Side-chain preferences of a minibinder against a Lachnospiraceae PC4 domain protein

The target is a transcriptional coactivator p15 (PC4) C-terminal domain-containing protein from Lachnospiraceae, possibly represented here by one domain: MTANNYEIKENILTLPKENDSDIYHKELNLISWYGKPVKFDIRGWSDDHTRMTKGISLTEDEFIHIARVGLEKLGGKA

The starting design is a three-helix minibinder of 69 residues: SEEEERGERLLRILLDVLRDNDPGMTEEEALREFRPYAEALADWAGRSPKASPKAREFFRDFLAREAAQ

Co-folded model of the target and the binder:
């Protein structure tokens, strides 16, 4: 058996496909890569999770920094 | 500040990931797609025993600020 290089430990958000014909849908997950402590991961996944898109993995602190900046930009919409 | 600049850089990378499969999406549209991720994380931080005190406090303060506006 080939060793698993990642484990999805928790699914936090699953967004629907934008079109029914799309292969990928976006997810926010906690993922352990190579047995390391979990990180927040945003990327597209096929329905059976056999394929993934390019994505970003973030520590909790990194996600907080992104959230602070991004929400300020969204909250400043006048 | 250096932390604000780091946050901006990371946000830009995330927005590029969101746009990767939708070349017609503008930067502003990608930023709006970020909101459900931030909201989901805020909800998770409020209910999950795995969330650190720092994350729990940050998202609690954020949610209180939004409710006041």
């Amino acid at each position: 058996m080939t060793a698993n290089n990642y484990e999805i430990k928790e699914n936090i958000l699953t967004l629907p496909k934008e079109n029914d014909s799309d292969i990928y849908h976006k997810e926010l997950n906690l993922i352990s890569w190579y047995g390391k402590p979990v990180k927040f991961d945003i990327r597209g996944w096929s329905d059976d999770h056999t394929r993934m898109t390019k994505g970003i993995s973030l520590t909790e602190d990194e996600f907080i920094h992104i959230a602070r900046v991004g929400l300020e930009k969204l909250g400043g919409k006048a | 500040s250096e932390e604000e600049e780091r946050g901006e850089r990371l946000l830009r990378i995330l927005l590029d990931v969101l746009r990767d499969n939708d070349p017609g999406m503008t930067e502003e549209e990608a930023l709006r797609e970020f909101r459900p991720y931030a909201e989901a994380l805020a909800d998770w931080a409020g209910r999950s025993p795995k969330a650190s005190p720092k994350a729990r406090e940050f998202f609690r303060d954020f949610l209180a600020r939004e409710a006041a506006q």

The site comprises the target's helix from Glu60 to Leu74, neighbouring strands bearing nonpolar residues such as Leu13, Leu28, Phe40 and Ile42, and adjoining loops. All structures and outcomes here come from computational prediction, with no assay behind them. Each round makes one mutation in the binder and compares the result with the baseline, the best design up to that point.

Round 1. Ala51→Ser alters a binder loop residue that only grazes the target's Glu60. Following this mutation, the target is predicted to be bound about as well as by the baseline, which stays in place. Serine makes the same marginal contact, so the added hydroxyl appears to find no useful partner.

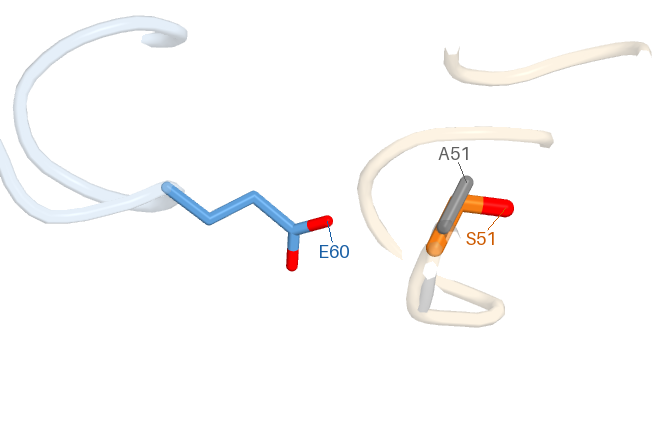
Ala51→Ser beside the target's Glu60, with the old side chain in gray, the new one in orange and target residues in blue. The close-ups each come from a single predicted structure, whose polar contacts are dashed; the text counts only contacts that most of the models share.

Round 2. Arg6→Glu reverses a charge in the binder's first helix, where arginine has no lasting contact with the target. The predicted effect on affinity is beneficial, and the variant becomes the baseline. Glu6 lies near the target's Glu62, a pairing of like charges that does not explain the gain. Further along the binder, Asp20 forms a salt bridge with the target's Lys54 and Asn21 hydrogen-bonds to that lysine's backbone, so the benefit may be indirect.

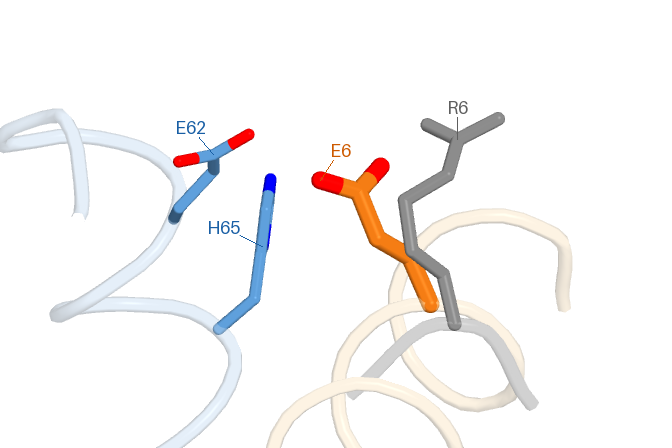
Arg6→Glu with the target's Glu62 and His65.

Round 3. Glu4→His replaces a first-helix residue that brushes the target's Val69. Modelled engagement of the target persists essentially unchanged, and the mutation is dropped. His4 rests against Val69 and hydrogen-bonds to the target's Glu72, while the binder's Leu11 also reaches Val69. Contacts this close to the binder's end may be too exposed to add much.

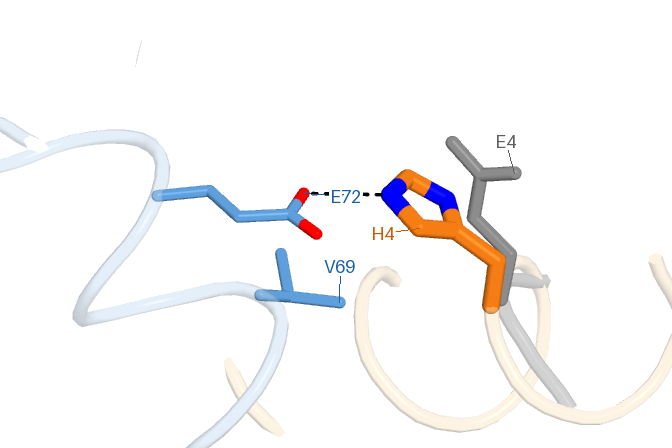
Glu4→His with the target's Val69 and Glu72.

Round 4. Ala51→Lys returns to the loop alanine at the fringe of the target's Glu60. The predicted effect is that binding gets weaker, so alanine stays. Lys51 forms a salt bridge with the target's Glu10, but the binder's Lys50 loses its own. The binder's Ser52 also gives up its backbone hydrogen bond to Glu60, and the binder's Lys54 shifts from the target's Ile64 to Glu60. A long, charged side chain seems to disturb a loop that accommodates small serine.

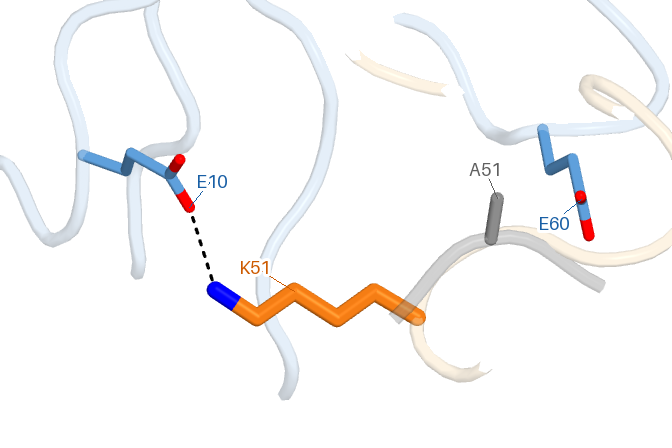
Ala51→Lys with the target's Glu10 and Glu60.

Round 5. Phe59→Arg exchanges a third-helix ring that lies against the target's Ala67. Following this mutation, the target is expected to be bound better than by the baseline, and Arg59 is carried forward. The arginine has no persistent target contact, but the binder's Leu11, Tyr37 and Leu41 now reach the target's Val69, Phe63 and Ile64, respectively. The binder's Trp44 and Lys50 lose their polar links to the target's Glu10, and its Phe58 leaves Ile64. Removing the ring may let the helices settle into a closer nonpolar fit that outweighs these losses.

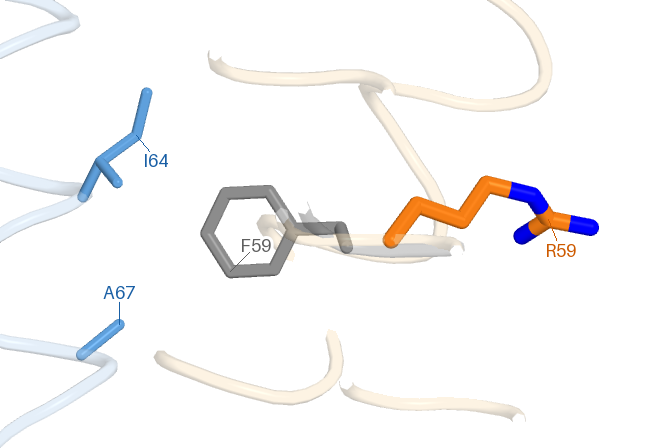
Phe59→Arg with the target's Ile64 and Ala67.

Round 6. Phe58→Ala shortens the neighbouring binder residue, which covers Ala67, Arg68 and Leu71 on the target helix. The computed effect on affinity is detrimental, and phenylalanine is retained. Ala58 meets only the target's Ile64, while the binder's Phe62 picks up Ala67. A methyl group probably cannot replace the broad nonpolar surface that the ring supplies.

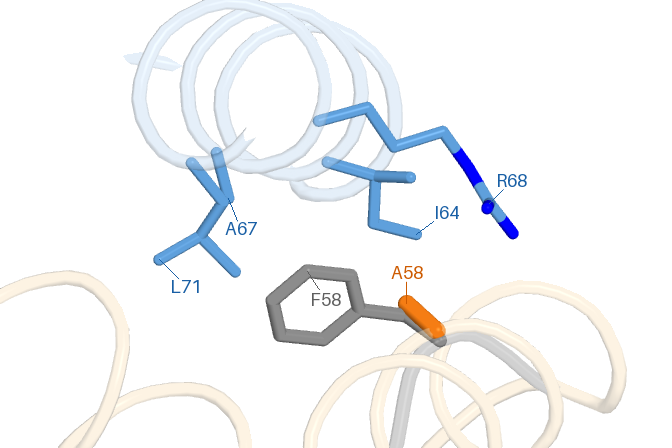
Phe58→Ala with the target's Ile64, Ala67, Arg68 and Leu71.

Round 7. Phe34→Gln changes a second-helix residue that sits against the target's Ile66, Ala67 and Gly70. Engagement of the target intensifies in the prediction, and this variant takes over as the baseline. Gln34 lies over Gly70 and hydrogen-bonds to its backbone, while the binder's Arg35 loses touch with the target's Leu74. Glycine leaves the main chain accessible, and a slimmer, polar residue may suit that spot better than a rigid ring. This round alone cannot separate the new bond from the loss of bulk.

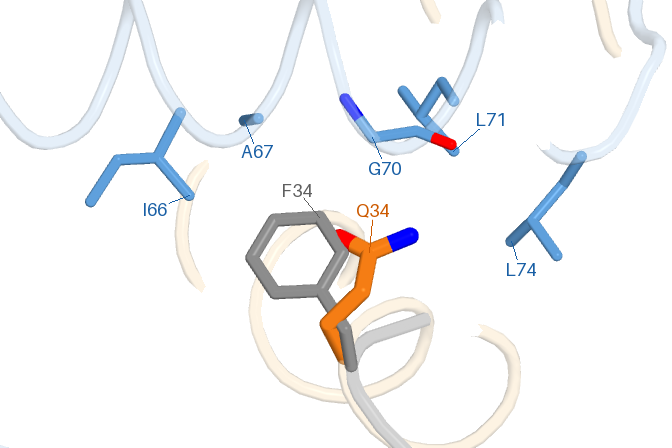
Phe34→Gln with the target's Ile66, Ala67, Gly70, Leu71 and Leu74.

Round 8. Val17→Ala trims a first-helix residue resting on the target's Gly55. Binding is predicted to get neither stronger nor weaker, and the baseline keeps valine. Ala17 makes no stable contact, while the binder's Glu33 gains one with the target's Leu15. The valine's contact with this target loop therefore seems dispensable.

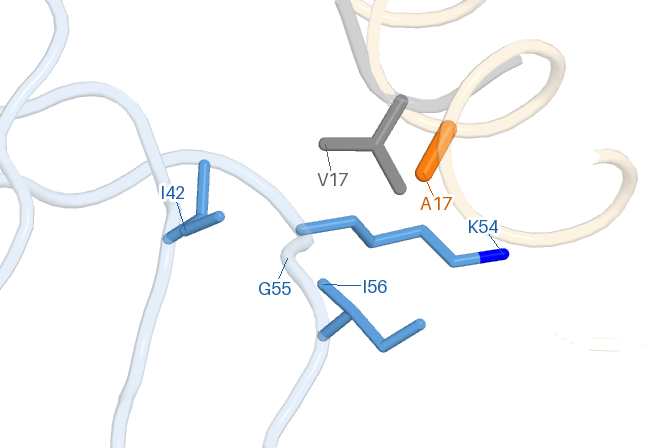
Val17→Ala with the target's Ile42, Lys54, Gly55 and Ile56.

Round 9. Arg47→Tyr replaces a second-helix residue that forms a salt bridge with the target's Glu10. Following this mutation, the target is predicted to be held about as well as before, so arginine remains. Tyr47 hydrogen-bonds to the same glutamate. Either one polar link substitutes for the other, or neither contributes much.

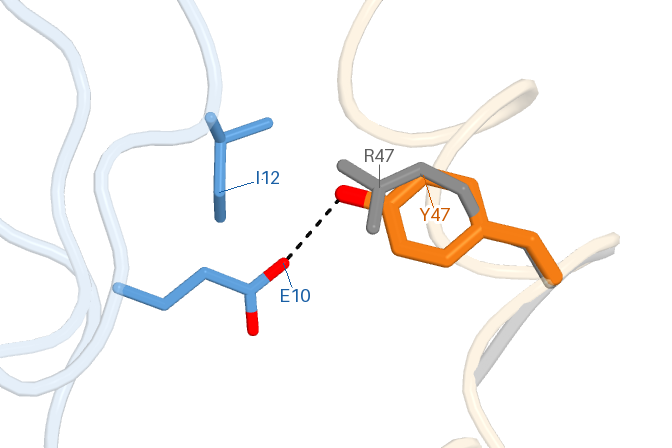
Arg47→Tyr with the target's Glu10 and Ile12.

Round 10. Glu33→Arg reverses the charge of a second-helix residue paired with the target's Lys26. No appreciable effect on affinity is expected, and the mutation is set aside. Arg33 forms a salt bridge with the target's Glu18 instead. With both charges within reach, this part of the target apparently offers a partner to either residue.

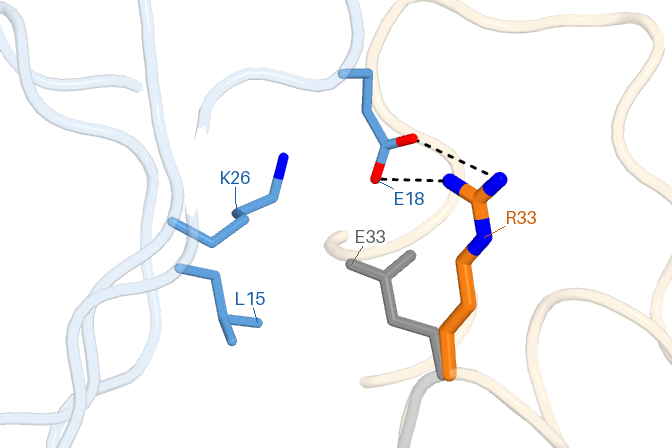
Glu33→Arg with the target's Leu15, Glu18 and Lys26.

Round 11. Ala38→Lys lengthens a second-helix residue that nestles against the target's Ala67 and Leu71. Predicted engagement of the target wanes sharply, and alanine is kept. Lys38 retains both contacts and adds a hydrogen bond to the backbone of the target's Gly70, so lost contacts do not account for the decline. More plausibly, lysine crowds the closely apposed helices and brings a charge into nonpolar surroundings, costs that the hydrogen bond cannot repay.

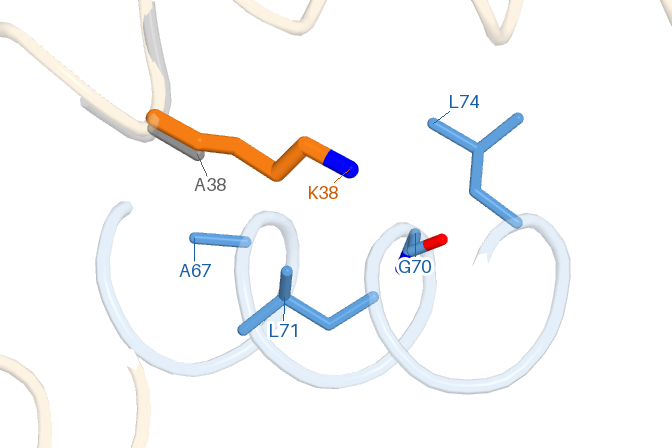
Ala38→Lys with the target's Ala67, Gly70, Leu71 and Leu74.

Round 12. Glu8→Pro alters a first-helix residue that leans on the target's Val69 and forms a salt bridge with its Lys73. The predicted effect is weaker binding, so the baseline is unchanged. Pro8 still touches Val69 but cannot pair with the lysine. Proline also lacks the backbone amide hydrogen that stabilises a helix, so the lost charge, helical strain or both could be responsible.

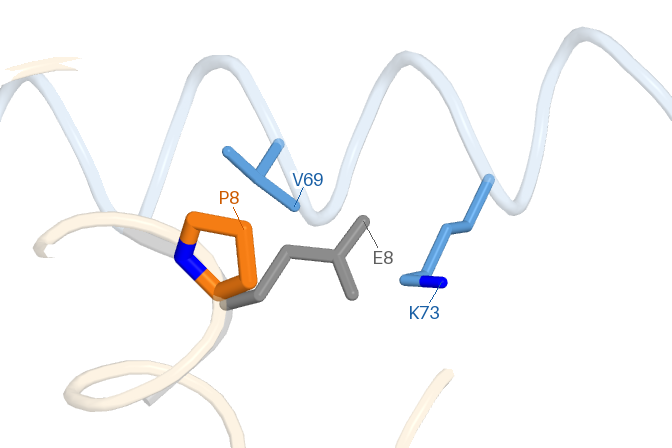
Glu8→Pro with the target's Val69 and Lys73.

Round 13. Glu57→Lys reverses a third-helix charge that only skims the target's Arg68. The target is expected to be bound as well as by the baseline, and the mutation is not adopted. Lys57 has no regular target contact, and the binder's Asp61 loses its salt bridge with Arg68. That pairing seems to matter little, perhaps because water competes for both charges.

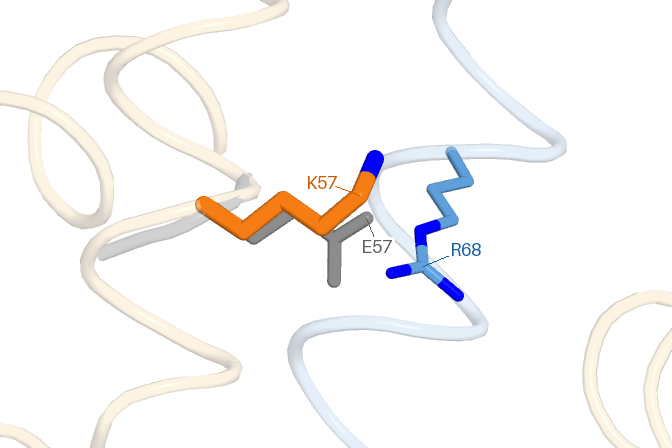
Glu57→Lys with the target's Arg68.

Round 14. Glu3→Tyr places a ring near the start of the binder, where glutamate lies against the target's His65. The computed effect on affinity is negligible, and glutamate stays. Tyr3 keeps that contact, and both it and the binder's Gly7 form backbone hydrogen bonds with His65. Among other shifts, the binder's Glu6 moves away from the target's Glu62 and its Glu8 leaves the target's Val69. As in round 3, extra bonds at this end appear to bring no net return.

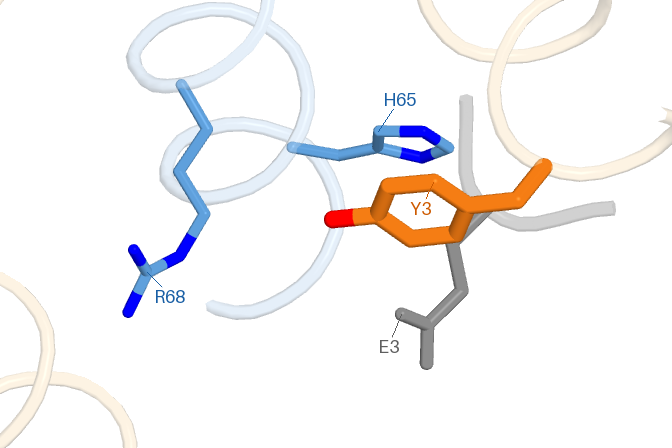
Glu3→Tyr with the target's His65 and Arg68.

Round 15. Tyr37→Phe removes the hydroxyl from a second-helix residue surrounded by the target's Leu13, Leu15, Leu28, Ile42 and Phe63. Modelled engagement of the target holds steady, and tyrosine remains in the baseline. Phe37 touches all the same residues, suggesting that this nonpolar patch has no need of the hydroxyl.

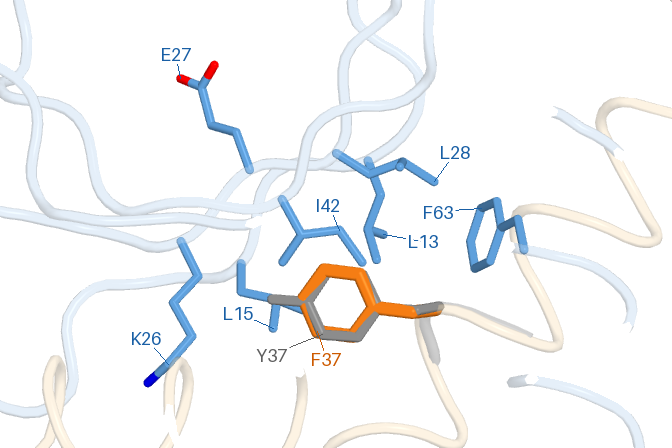
Tyr37→Phe with the target's Leu13, Leu15, Leu28, Ile42 and Phe63.

Round 16. Gln34→Ser shortens the binder residue that covers the target's Gly70 and hydrogen-bonds to its backbone. Computed binding is neither stronger nor weaker, so glutamine is retained. Ser34 lacks that bond and only brushes the target's Leu74, which the binder's Arg35 contacts once more. The predicted gain in round 7 thus probably owes more to removing phenylalanine than to glutamine's hydrogen bond.

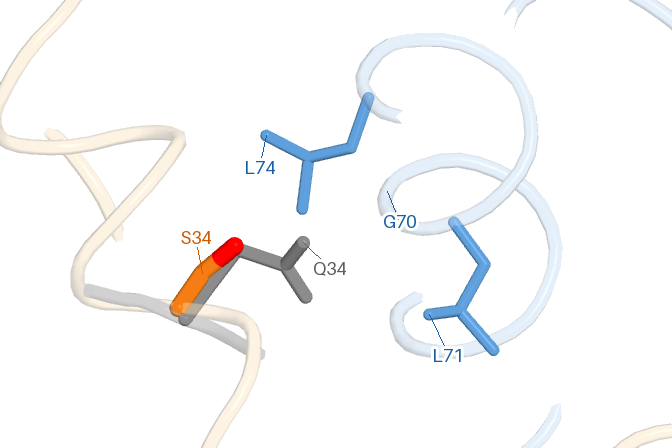
Gln34→Ser with the target's Gly70, Leu71 and Leu74.

Round 17. Asp61→Glu extends a third-helix residue that forms a salt bridge with the target's Arg68. Following this mutation, the target is predicted to be bound much as before, and aspartate stays. Glu61 preserves the bridge, the flexible arginine presumably accommodating either length.

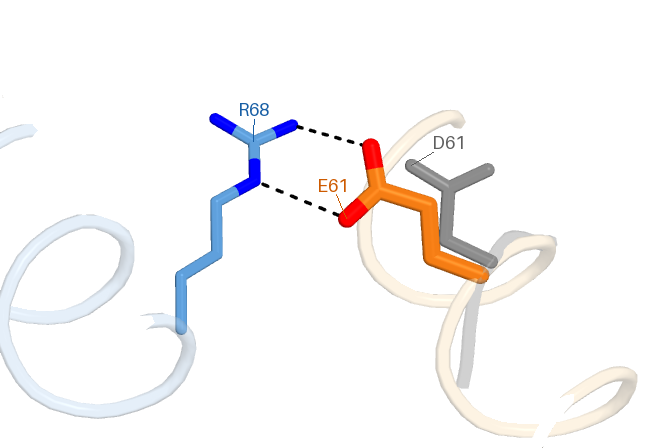
Asp61→Glu with the target's Arg68.

Round 18. Tyr37→Leu puts an aliphatic side chain where the binder's ring meets the target's Leu13, Leu15, Leu28, Ile42 and Phe63. No clear effect on affinity is expected, and the baseline stands. Leu37 keeps only Leu28 and Ile42, and the binder's Asp22 comes near the target's like-charged Asp22. All residues tried at position 37 offer a sizeable nonpolar surface, which seems sufficient even without a ring.

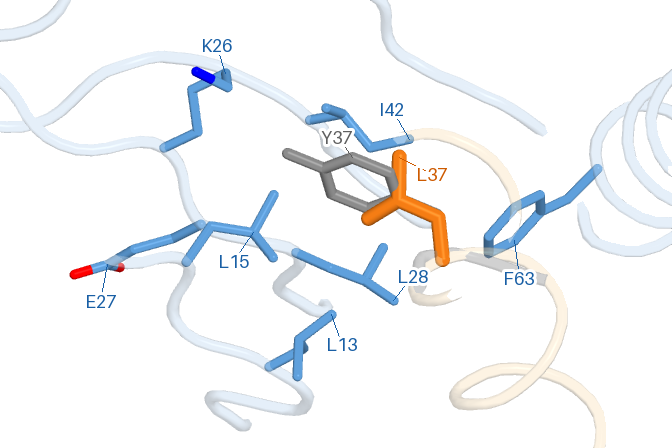
Tyr37→Leu with the target's Leu13, Leu15, Leu28, Ile42 and Phe63.

The best design overall carries Arg6→Glu, Phe34→Gln and Phe59→Arg. It is predicted to bind far better than the starting design, with a confidently modelled interface.

Final sequence: SEEEEEGERLLRILLDVLRDNDPGMTEEEALREQRPYAEALADWAGRSPKASPKAREFRRDFLAREAAQ

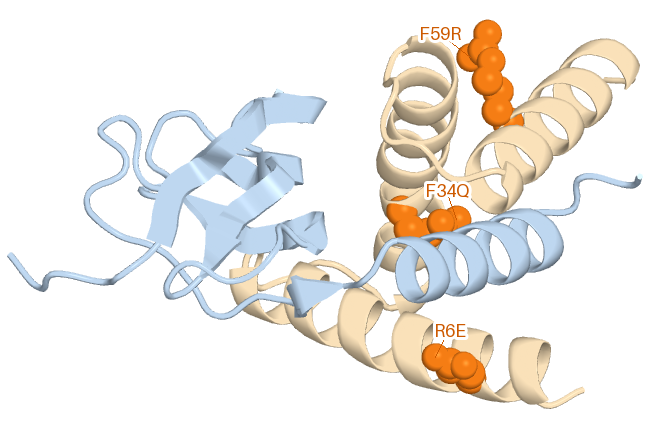
The final complex, with the target in pale blue, the binder in pale orange and side chains that differ from the start as orange spheres.

The predictions favor a binder that fits closely against the target's helix and the nonpolar strand surface beside it. On the helix, they favor a large nonpolar residue such as the binder's Phe58 over the target's Ala67, Arg68 and Leu71, and a small one such as the binder's Ala38 against Ala67 and Leu71. Binder position 34, facing the target's Gly70, does better with glutamine or serine than with phenylalanine, and position 59 does better with arginine than with a ring. Toward the strands, binder position 37 accepts tyrosine, phenylalanine or leucine. The binder's Leu10, Leu11, Leu14, Leu41 and Trp44 complete the modelled nonpolar core, although none is tested by mutation.

Around this core, the predictions favor glutamate over arginine at binder position 6, for uncertain reasons, and glutamate over proline at position 8, opposite the target's Lys73. They are largely indifferent to the substitutions tried at binder positions 3, 4, 17, 33, 47, 57 and 61, so an added polar contact is no assurance of improvement. The changes they disfavor are lysine in the loop at position 51, proline at 8, loss of the ring at 58 and, most strongly, a long, charged side chain at 38.